Reading a helical minibinder against an M67 family peptidase, one mutation at a time

The target is an M67 family peptidase from a Thermoproteota archaeon, possibly one domain of the full protein. The binder is a minibinder of 63 residues built from three helices. Every structure here, and every statement about binding, is a computer's prediction and not a laboratory measurement.

Target sequence: MGPLKVEIPERIIEEILRHAMEEMPREACGLLIGRIESSKVLVRGIHRARNLSESHSLYEVDPRDTYRAIEEAESSGLELIGVYHSHPLGAPVPSKIDEERAIPGLIYLIVSGDGSFKAFRLVGDRFEELEISRCIS

Starting binder sequence: RTIEEEIEELLEKLLEKIKKKSTNSEQSHKRHTKIFMILFRMLRGMSDETAIEALKELIEIAQ

The predicted pose of the binder on its target:
């Protein structure tokens, strides 16, 4: 079980942060589009989603946005690889609920209001943090 | 029948419509199965009314 790495262009980080600022004080959420390789995940785009939760501490991705993100990815020769969401006033660490709702095989990117961020995947029933590599493209 | 069973039934209808758009390949079937599993798991965390409404709309979109 070697660490899985996540490669994210700076422009995508900036777009996610912009989305998070626009949705405050609610959590922003959306889909990550890219390519999965044996040792790393390459983020190539995002699809912003509506957060259907009325809570400021929870998120629920509108499944209509999930479906559209899948179509967008496939039209570009890519796939849905993960989900992002924001913790506007908290650290970029998953809540217990985030962990309980996680889908095996997807990457979860969490951004904080201060611009910090971390990535995770489910291993068994627990999140494990993934190494992030930023790139300029 | 339960709300969870209704959600599963609607998901099966959605998958069936997606399959009808595909005329071939094991690759298409793997893709449709992946879509189904992701949507199904996401919907389990939602309120029942929201999930059912979204599924009915997706079934129409997937025509």
């Amino acid at each position: 079980m070697g660490p899985l790495k996540v490669e994210i262009p700076e422009r995508i980080i900036e777009e996610i942060l912009r989305h998070a600022m626009e949705e405050m004080p609610r959590e922003a959420c959306g889909l990550l589009i890219g390519r999965i390789e044996s040792s790393k995940v390459l983020v190539r785009g995002i699809h912003r989603a509506r957060n259907l939760s009325e809570s400021h501490s929870l998120y629920e991705v509108d499944p209509r946005d999930t479906y559209r993100a899948i179509e967008e990815a496939e039209s570009s020769g890519l796939e849905l690889i993960g989900v992002y969401h924001s913790h506007p006033l908290g650290a970029p660490v998953p809540s217990k609920i985030d962990e309980e709702r996680a889908i095996p095989g997807l990457i979860y990117l969490i951004v904080s209001g201060d611009g910090s961020f971390k990535a995770f995947r489910l291993v068994g029933d627990r999140f494990e943090e993934l190494e992030i590599s930023r790139c300029i493209s | 029948r339960t709300i969870e069973e209704e959600i599963e039934e609607l998901l099966e209808k959605l998958l069936e419509k997606i399959k009808k758009k595909s005329t071939n390949s094991e690759q298409s079937h793997k893709r449709h199965t992946k879509i189904f599993m992701i949507l199904f798991r996401m919907l389990r965390g939602m309120s029942d009314e929201t999930a059912i409404e979204a599924l009915k709309e997706l079934i129409e979109i997937a025509q």

In the computed complex, helix 2 of the binder supplies most of the interface, with helix 3 beside it and helix 1 adding one residue. The binder's Ile35, Ile38, Leu39, Met42 and Leu43, all on helix 2, face a largely greasy strip of the target that includes Pro63, Thr66, Ile70, Leu80, Ile103 and Leu106. Met46, in the loop after helix 2, covers the target's Leu52 and Pro63. On helix 3, Ala54 and Leu58 also meet Pro63, and Leu58 reaches Arg64 and Tyr67 as well. Ile18 on helix 1 rests against Tyr67. Charge pairs frame this patch: the binder's Arg31 with the target's Glu74, Lys34 with Glu79, and Glu57 with Arg64.

Each mutant below carries one mutation, written as old residue, position, new residue. It is compared with the parent sequence, meaning the best design so far. A mutant predicted to bind better becomes the new parent sequence; otherwise the parent sequence stays as it is.

1. The first mutation is G45Q, near the end of helix 2. Gly45 has no side chain to offer and only grazes the target's Glu60 and Arg101. The binding call for G45Q against the target is a predicted gain, and the mutant becomes the parent sequence. The side chain of Gln45 hydrogen-bonds to the backbone of the target's Arg101 and lies against that residue. Elsewhere, the binder's Lys21 and Ile61 pick up Tyr67, Ile61 also meets Arg64, and Ile18 lets go of Tyr67. The likely reason for the gain is that a polar side chain now fills a spot where glycine had none.

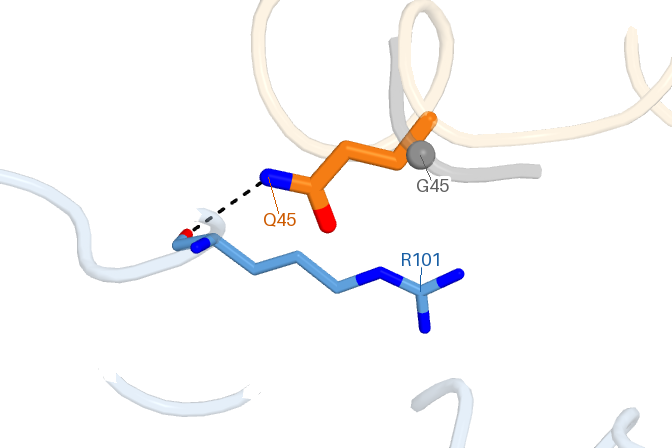
Close-up of G45Q with the target's Arg101; the old side chain is gray, the new one orange and the target's residues blue. Dashes in these pictures mark polar contacts in a single prediction; the text goes by what most predictions agree on, which may be fewer bonds.

2. The next mutation is L39Q, in the middle of helix 2. Leu39 lies against the target's Pro63, Thr66 and Tyr67. The interaction made by the L39Q variant is predicted to lose strength against the parent sequence, which is kept. Gln39 hydrogen-bonds to the backbone of Pro63 and still touches Thr66, but its packing against Pro63 and Tyr67 is gone. The binder's Ile61 also loses Arg64 and Tyr67, while Ile18 regains Tyr67. Probably one new hydrogen bond does not repay putting a polar group where a greasy one sat.

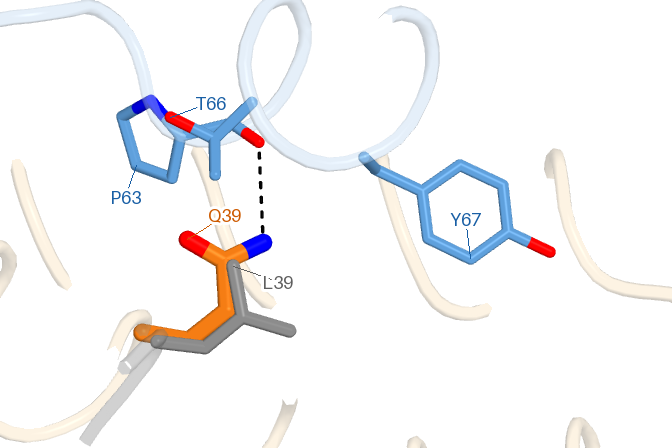
Close-up of L39Q with the target's Pro63, Thr66 and Tyr67.

3. R41G also falls on helix 2, two residues further along. Arg41 lies along the target's Ile103 and Pro104. Re R41G on this binder: it is predicted to bind the target about as well as the parent sequence, which stays in place. Gly41 keeps only a marginal contact with Ile103. Around it, the binder's Met42 reaches Val61 and Ala54 reaches Arg64, while Ile38 loses Ile103 and Ile61 loses Arg64. The arginine side chain apparently contributes little that the rest of the interface cannot cover.

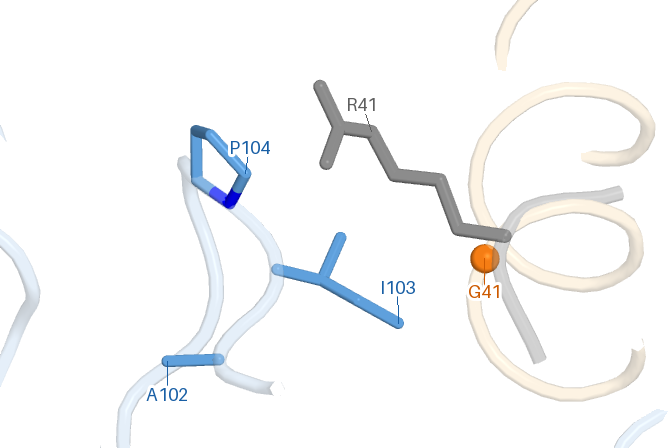
Close-up of R41G with the target's Ala102, Ile103 and Pro104.

4. R41F puts a large aromatic ring at the same position, where Arg41 still touches Ile103 and Pro104 in the parent sequence. For variant R41F on the binder, predicted affinity is roughly matched to the parent sequence, which is retained. Phe41 covers the same two target residues. The binder's Leu39 and Leu58 both lose Pro63, and Ile18 gains Tyr67. Swapping charge for an aromatic ring seems to matter little here, in keeping with the glycine result.

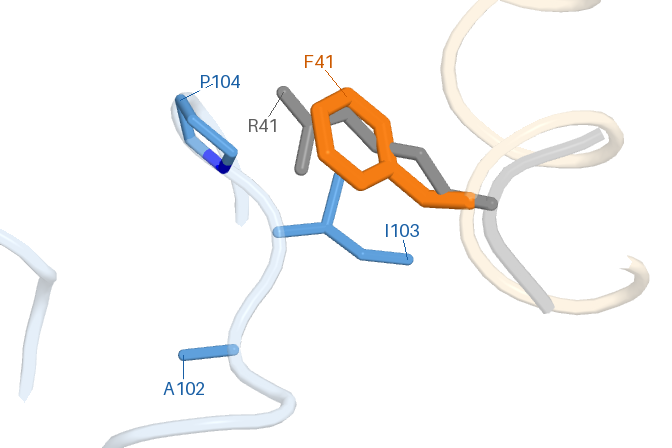
Close-up of R41F with the target's Ala102, Ile103 and Pro104.

5. L43K changes a helix 2 leucine that lies against the target's Pro63. According to the structural model, L43K greatly decreases binding to the target, so the parent sequence stands. The prediction does not settle on a trustworthy placement for this mutant, so there are no new contacts to interpret. A plausible reason is that a charged side chain suits the greasy surface of Pro63 poorly.

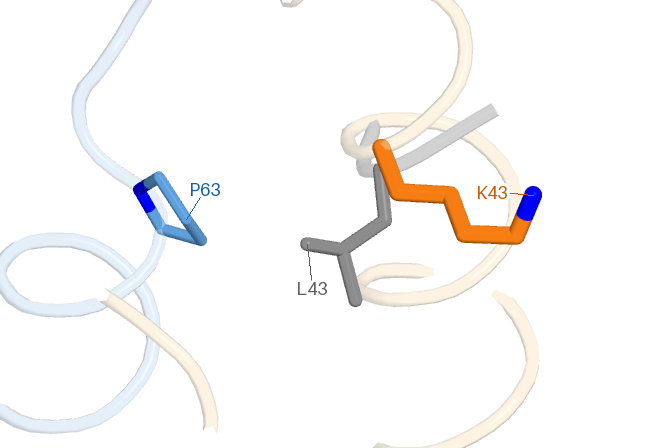
Close-up of L43K with the target's Pro63.

6. K34Y lies toward the start of helix 2. In the parent sequence, Lys34 makes only a glancing contact with the target's Glu79. The binding call for K34Y against the target is no real change, as predicted, and the parent sequence is kept. The side chain of Tyr34 hydrogen-bonds to the backbone of Pro104. Nearby, the binder's Met37 meets Ile103, and Met42 meets Val61 and Pro63. These added contacts bring no predicted benefit, and the model does not show why.

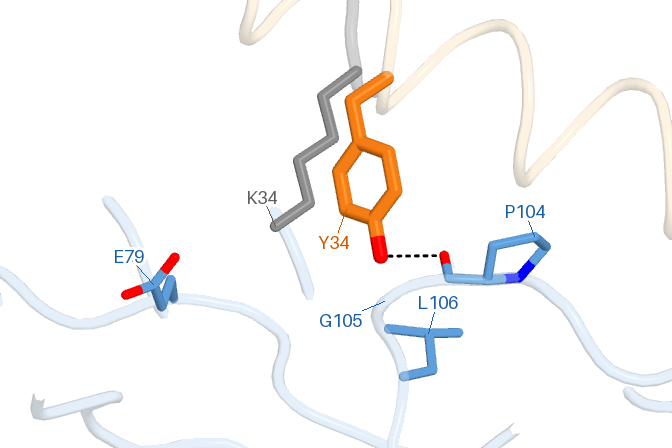
Close-up of K34Y with the target's Glu79, Pro104, Gly105 and Leu106.

7. A62G sits near the end of helix 3, where Ala62 touches the target's Tyr67. The interaction made by the A62G variant is predicted to keep about the strength of the parent sequence, which carries on unchanged. Gly62 has no lasting contact with the target. The binder's Lys17 now rests against Tyr67, and Ile61 against Arg68. Alanine's small methyl group probably had little to lose, and neighbors may make up for it.

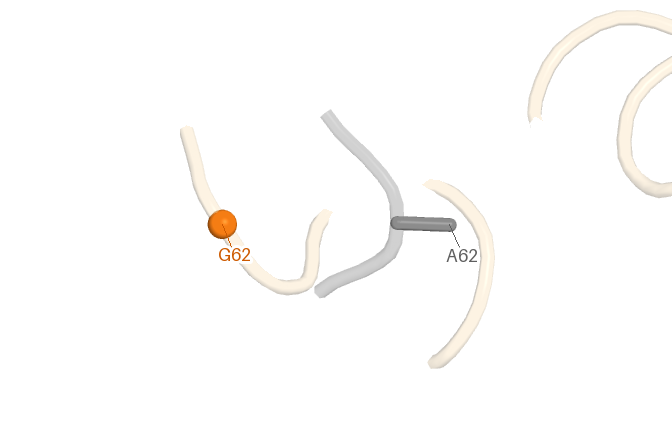
Close-up of A62G, with the old binder laid onto the new pose; no target residue is close enough to be drawn.

8. I61M is the neighboring position on helix 3. Ile61 lies against the target's Arg64 and Tyr67. Re I61M on this binder: it is predicted to bind the target much more tightly, and it becomes the parent sequence, with Gln45 still in place. Met61 keeps both contacts and adds Arg68, while the binder's Ala54 now touches Arg64. Methionine's longer, flexible side chain likely lets it cover more of this surface.

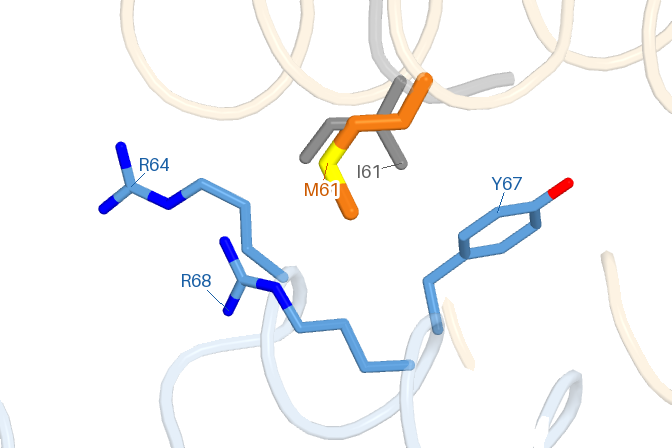
Close-up of I61M with the target's Arg64, Tyr67 and Arg68.

9. L43K returns, now in the parent sequence that carries Met61. Leu43 again lies against the target's Pro63. For variant L43K on the binder, predicted affinity is greatly decreased relative to the parent sequence, which is kept. Once more the model offers no dependable pose, so the contacts cannot be read. The same clash of character, charge against a greasy proline, remains the simplest inference.

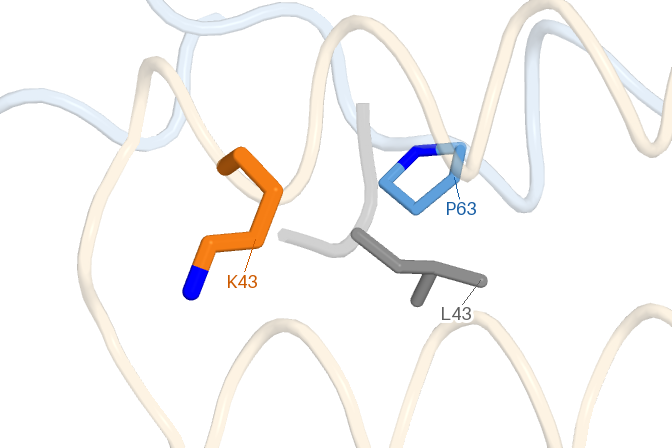
Close-up of L43K, laid onto the earlier design's pose, with the target's Pro63.

10. A54K is on the target-facing side of helix 3, where Ala54 touches the target's Arg64. According to the structural model, A54K decreases binding to the target, and the parent sequence stays. Lys54 does find partners: it packs against Leu52 and Pro63 and forms a salt bridge with Asp62. It also brings its positive charge close to that of Arg64, and the binder's Leu39 and Leu43 lose Pro63 while Met42 loses Ile103. Repulsion between like charges may be part of the cost.

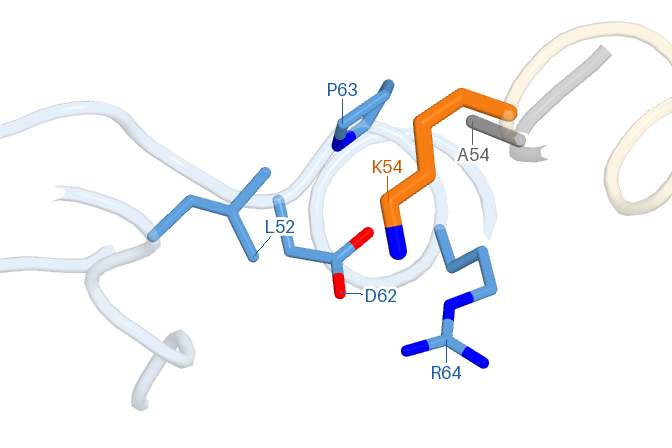
Close-up of A54K with the target's Leu52, Asp62, Pro63 and Arg64.

11. L39T revisits the middle of helix 2, where Leu39 packs against the target's Pro63 and Thr66 in this parent sequence. The binding call for L39T against the target is a large predicted loss, and the parent sequence is unchanged. Thr39 only skims Pro63. The side chain of the binder's Arg41 gains a hydrogen bond to the backbone of Ala102, but Ala54 loses Arg64. Threonine is both shorter and more polar than leucine, so it probably leaves the greasy surface poorly covered.

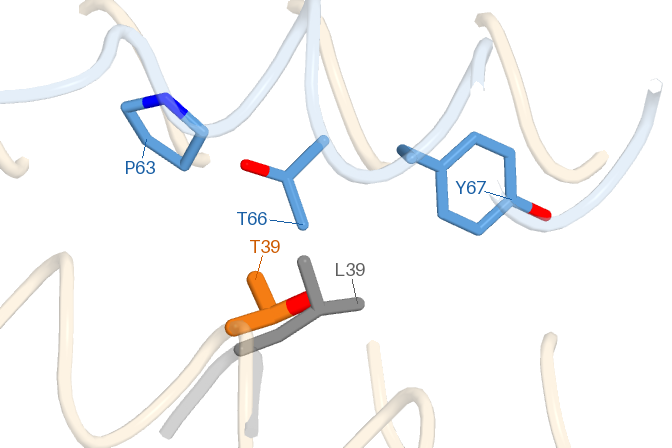
Close-up of L39T with the target's Pro63, Thr66 and Tyr67.

12. T50L is near the start of helix 3, at the edge of the interface, where Thr50 just brushes the target's Leu52. The interaction made by the T50L variant is predicted to gain strength over the parent sequence, and it becomes the new one, joining Gln45 and Met61. Leu50 shows no lasting contact with the target, and no other contact changes. The contacts therefore do not explain the gain.

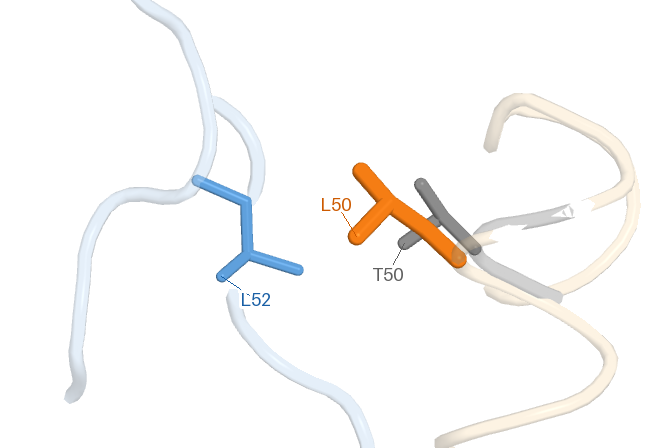
Close-up of T50L with the target's Leu52.

13. L58W is at the center of helix 3's contact surface, where Leu58 lies against the target's Pro63, Arg64 and Tyr67. Re L58W on this binder: it is predicted to bind the target much more loosely, so the parent sequence is kept. Trp58 still meets Pro63 and Tyr67, and its side chain hydrogen-bonds to the backbone of Pro63, but it loses Arg64. The binder's Leu39 exchanges Pro63 and Thr66 for Ile70, and Arg31 loses its salt bridge with Glu74. Tryptophan is probably too bulky for a space that leucine fills.

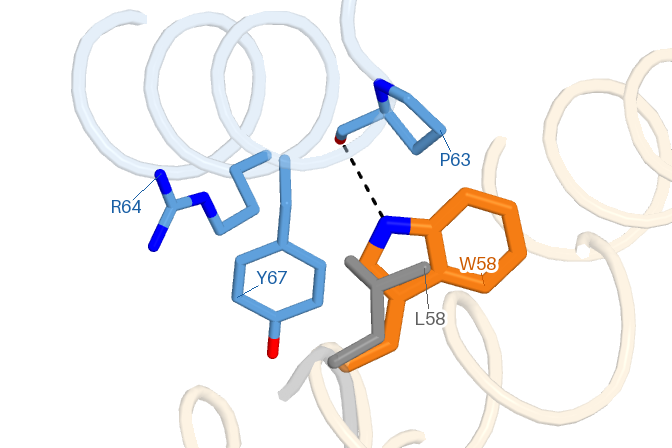
Close-up of L58W with the target's Pro63, Arg64 and Tyr67.

14. K34D reverses the charge at the position tried earlier with tyrosine. In the current parent sequence, Lys34 has no lasting contact with the target. For variant K34D on the binder, predicted affinity is decreased relative to the parent sequence, which remains. Asp34 makes no lasting contact either. The binder's Lys21 gains a salt bridge with the target's Glu71, and Ala62 loses Tyr67. One possible reason is that a negative charge is unwelcome on a side of the target that carries acids such as Glu79.

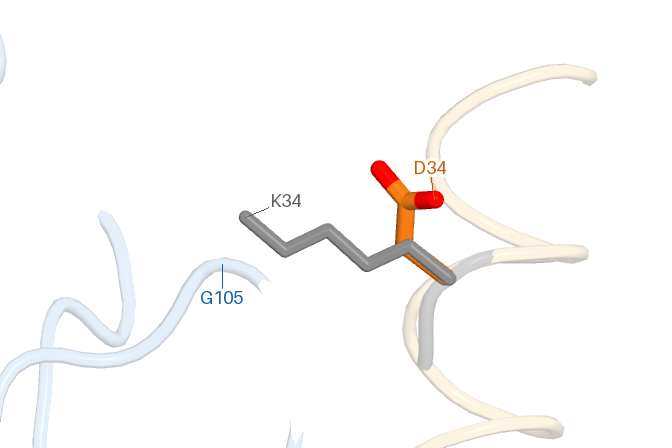
Close-up of K34D with the target's Gly105.

15. M46F is in the loop between helices 2 and 3, where Met46 rests on the target's Pro63. According to the structural model, M46F greatly decreases binding to the target, and the parent sequence holds. Phe46 touches more than methionine did, meeting Leu52, Glu60 and Pro63. Yet the side chain of the binder's Gln45 loses its hydrogen bond to the backbone of Arg101, Met42 loses Pro63, and Ala54 loses Arg64. The bulky, rigid ring probably disturbs its neighbors more than its own contacts repay.

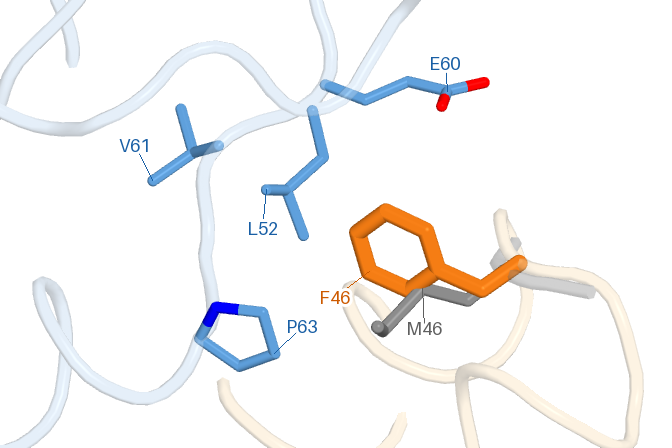
Close-up of M46F with the target's Leu52, Glu60, Val61 and Pro63.

16. L58R places a long, charged side chain where Leu58 packs against the target's Pro63, Arg64 and Tyr67. The binding call for L58R against the target is a large predicted loss, and the parent sequence is kept. Arg58 stays against Tyr67 and forms a salt bridge with Glu71, but it abandons Pro63 and Arg64. The binder's Leu39 and Met42 also lose Pro63, and Met61 loses Arg64. The new charge pair probably does not pay for the greasy contact given up.

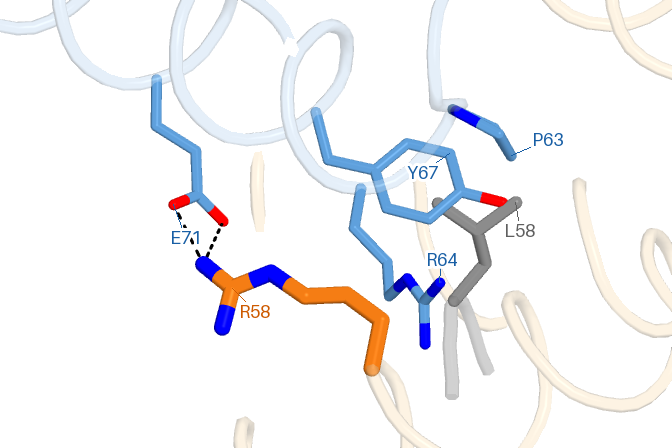
Close-up of L58R with the target's Pro63, Arg64, Tyr67 and Glu71.

17. L43M offers a gentler change at position 43, one greasy side chain for another, where Leu43 touches the target's Pro63. The interaction made by the L43M variant is predicted to lose much of its strength against the parent sequence, which stays. Met43 still packs against Pro63. The binder's Lys21 gains a hydrogen bond to Tyr67 and a salt bridge with Glu71, while Met42 loses Pro63 and Ala62 loses Tyr67. Charge cannot be the reason this time; leucine's particular shape may matter, though the contacts do not fully account for so large a drop.

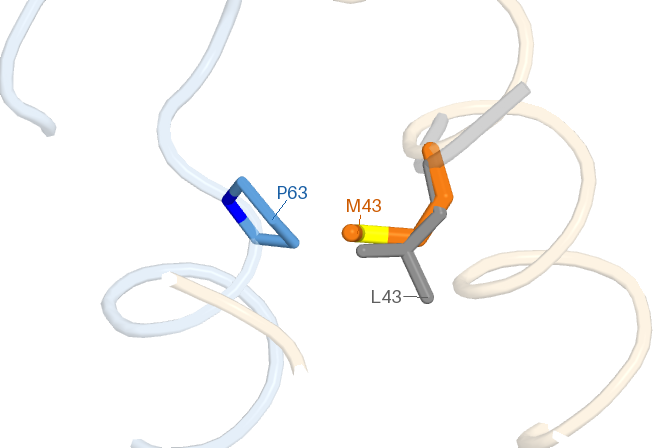
Close-up of L43M with the target's Pro63.

18. E53D shortens an acidic side chain on helix 3. Glu53 makes only slight contact with the target's Arg64. Re E53D on this binder: it is predicted to bind the target about as well as the parent sequence, which is kept. Asp53 touches Arg64 just as lightly, and the binder's Ala62 loses Tyr67. The charge is the same and the contact was slight to begin with, which probably explains the small effect.

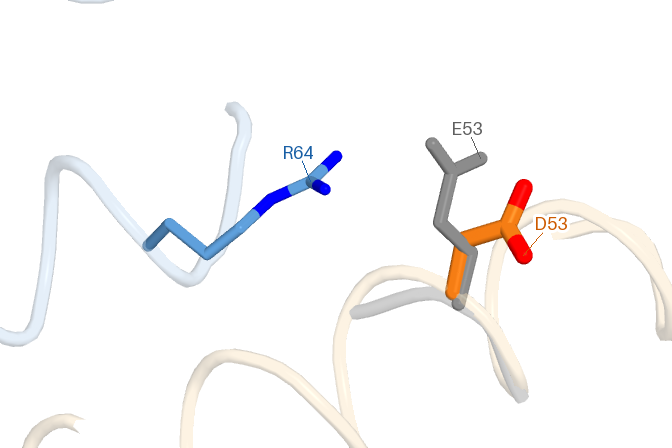
Close-up of E53D with the target's Arg64.

19. R41K keeps the positive charge at position 41, where Arg41 packs against the target's Ile103. For variant R41K on the binder, predicted affinity is about matched to the parent sequence, which is retained. Lys41 makes the same contact, and nothing else shifts. Like charge and similar length probably make this a near-neutral exchange.

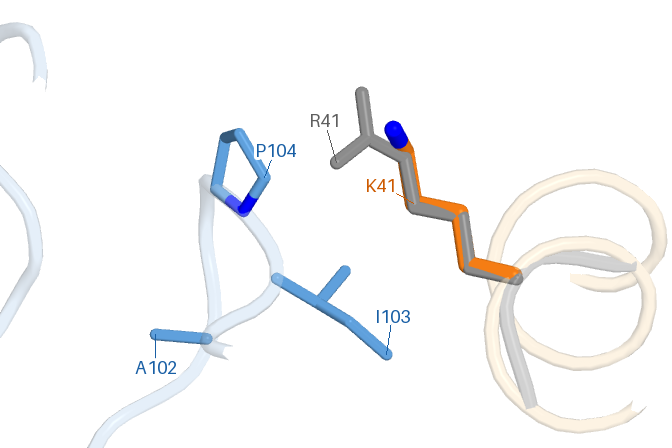
Close-up of R41K with the target's Ala102, Ile103 and Pro104.

The best design overall is therefore the mutant from paragraph 12, which carries G45Q, I61M and T50L together. It is predicted to bind far better than the starting design, and its modelled interface is a confident one.

Final binder sequence: RTIEEEIEELLEKLLEKIKKKSTNSEQSHKRHTKIFMILFRMLRQMSDELAIEALKELIEMAQ

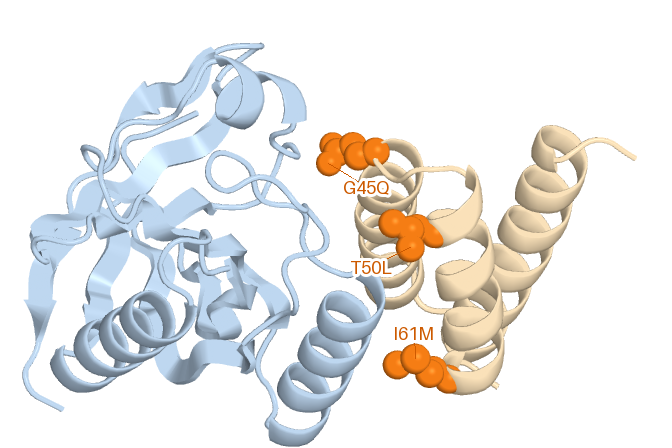
The whole final complex, target in pale blue and binder in pale orange, with the side chains that differ from the start shown as orange spheres.

What this target wants from a binder, as far as these predictions go, is a well-fitted greasy core around Pro63 and Tyr67. Binder positions 39, 43 and 58 carry much of it, and the predictions favor leucine at all three. Polar replacements fail at 39, and both a bulky aromatic and a charged residue fail at 58. At 43, lysine and even methionine are heavily penalized, so being greasy is not enough there. Position 46 favors methionine over phenylalanine.

Around that core, the predictions favor side chains that add reach without crowding. Glutamine at 45 can engage the backbone of the target's Arg101, and methionine at 61 can spread over Arg64, Tyr67 and Arg68. Leucine at 50 is also favored, for reasons the contacts do not reveal. At 54, small alanine is preferred to lysine, whose charge comes close to Arg64.

Other positions are more forgiving. Position 41 accepts glycine, phenylalanine or lysine with little predicted change, as 62 accepts glycine and 53 accepts aspartate. Position 34 tolerates tyrosine but not aspartate, so an acid is best avoided there. The salt bridges from the binder's Arg31 to Glu74 and from Glu57 to Arg64 persist in the final model, as does the packing of Ile35 and Ile38, but none of these four residues was mutated, so their importance remains an inference.

The broader lesson is that a new contact is not a gain in itself. Several mutants pick up a hydrogen bond or a salt bridge and are still predicted to bind worse, often while greasy contacts nearby are lost. The predictions favor protecting the core first, then looking for additions at its edges.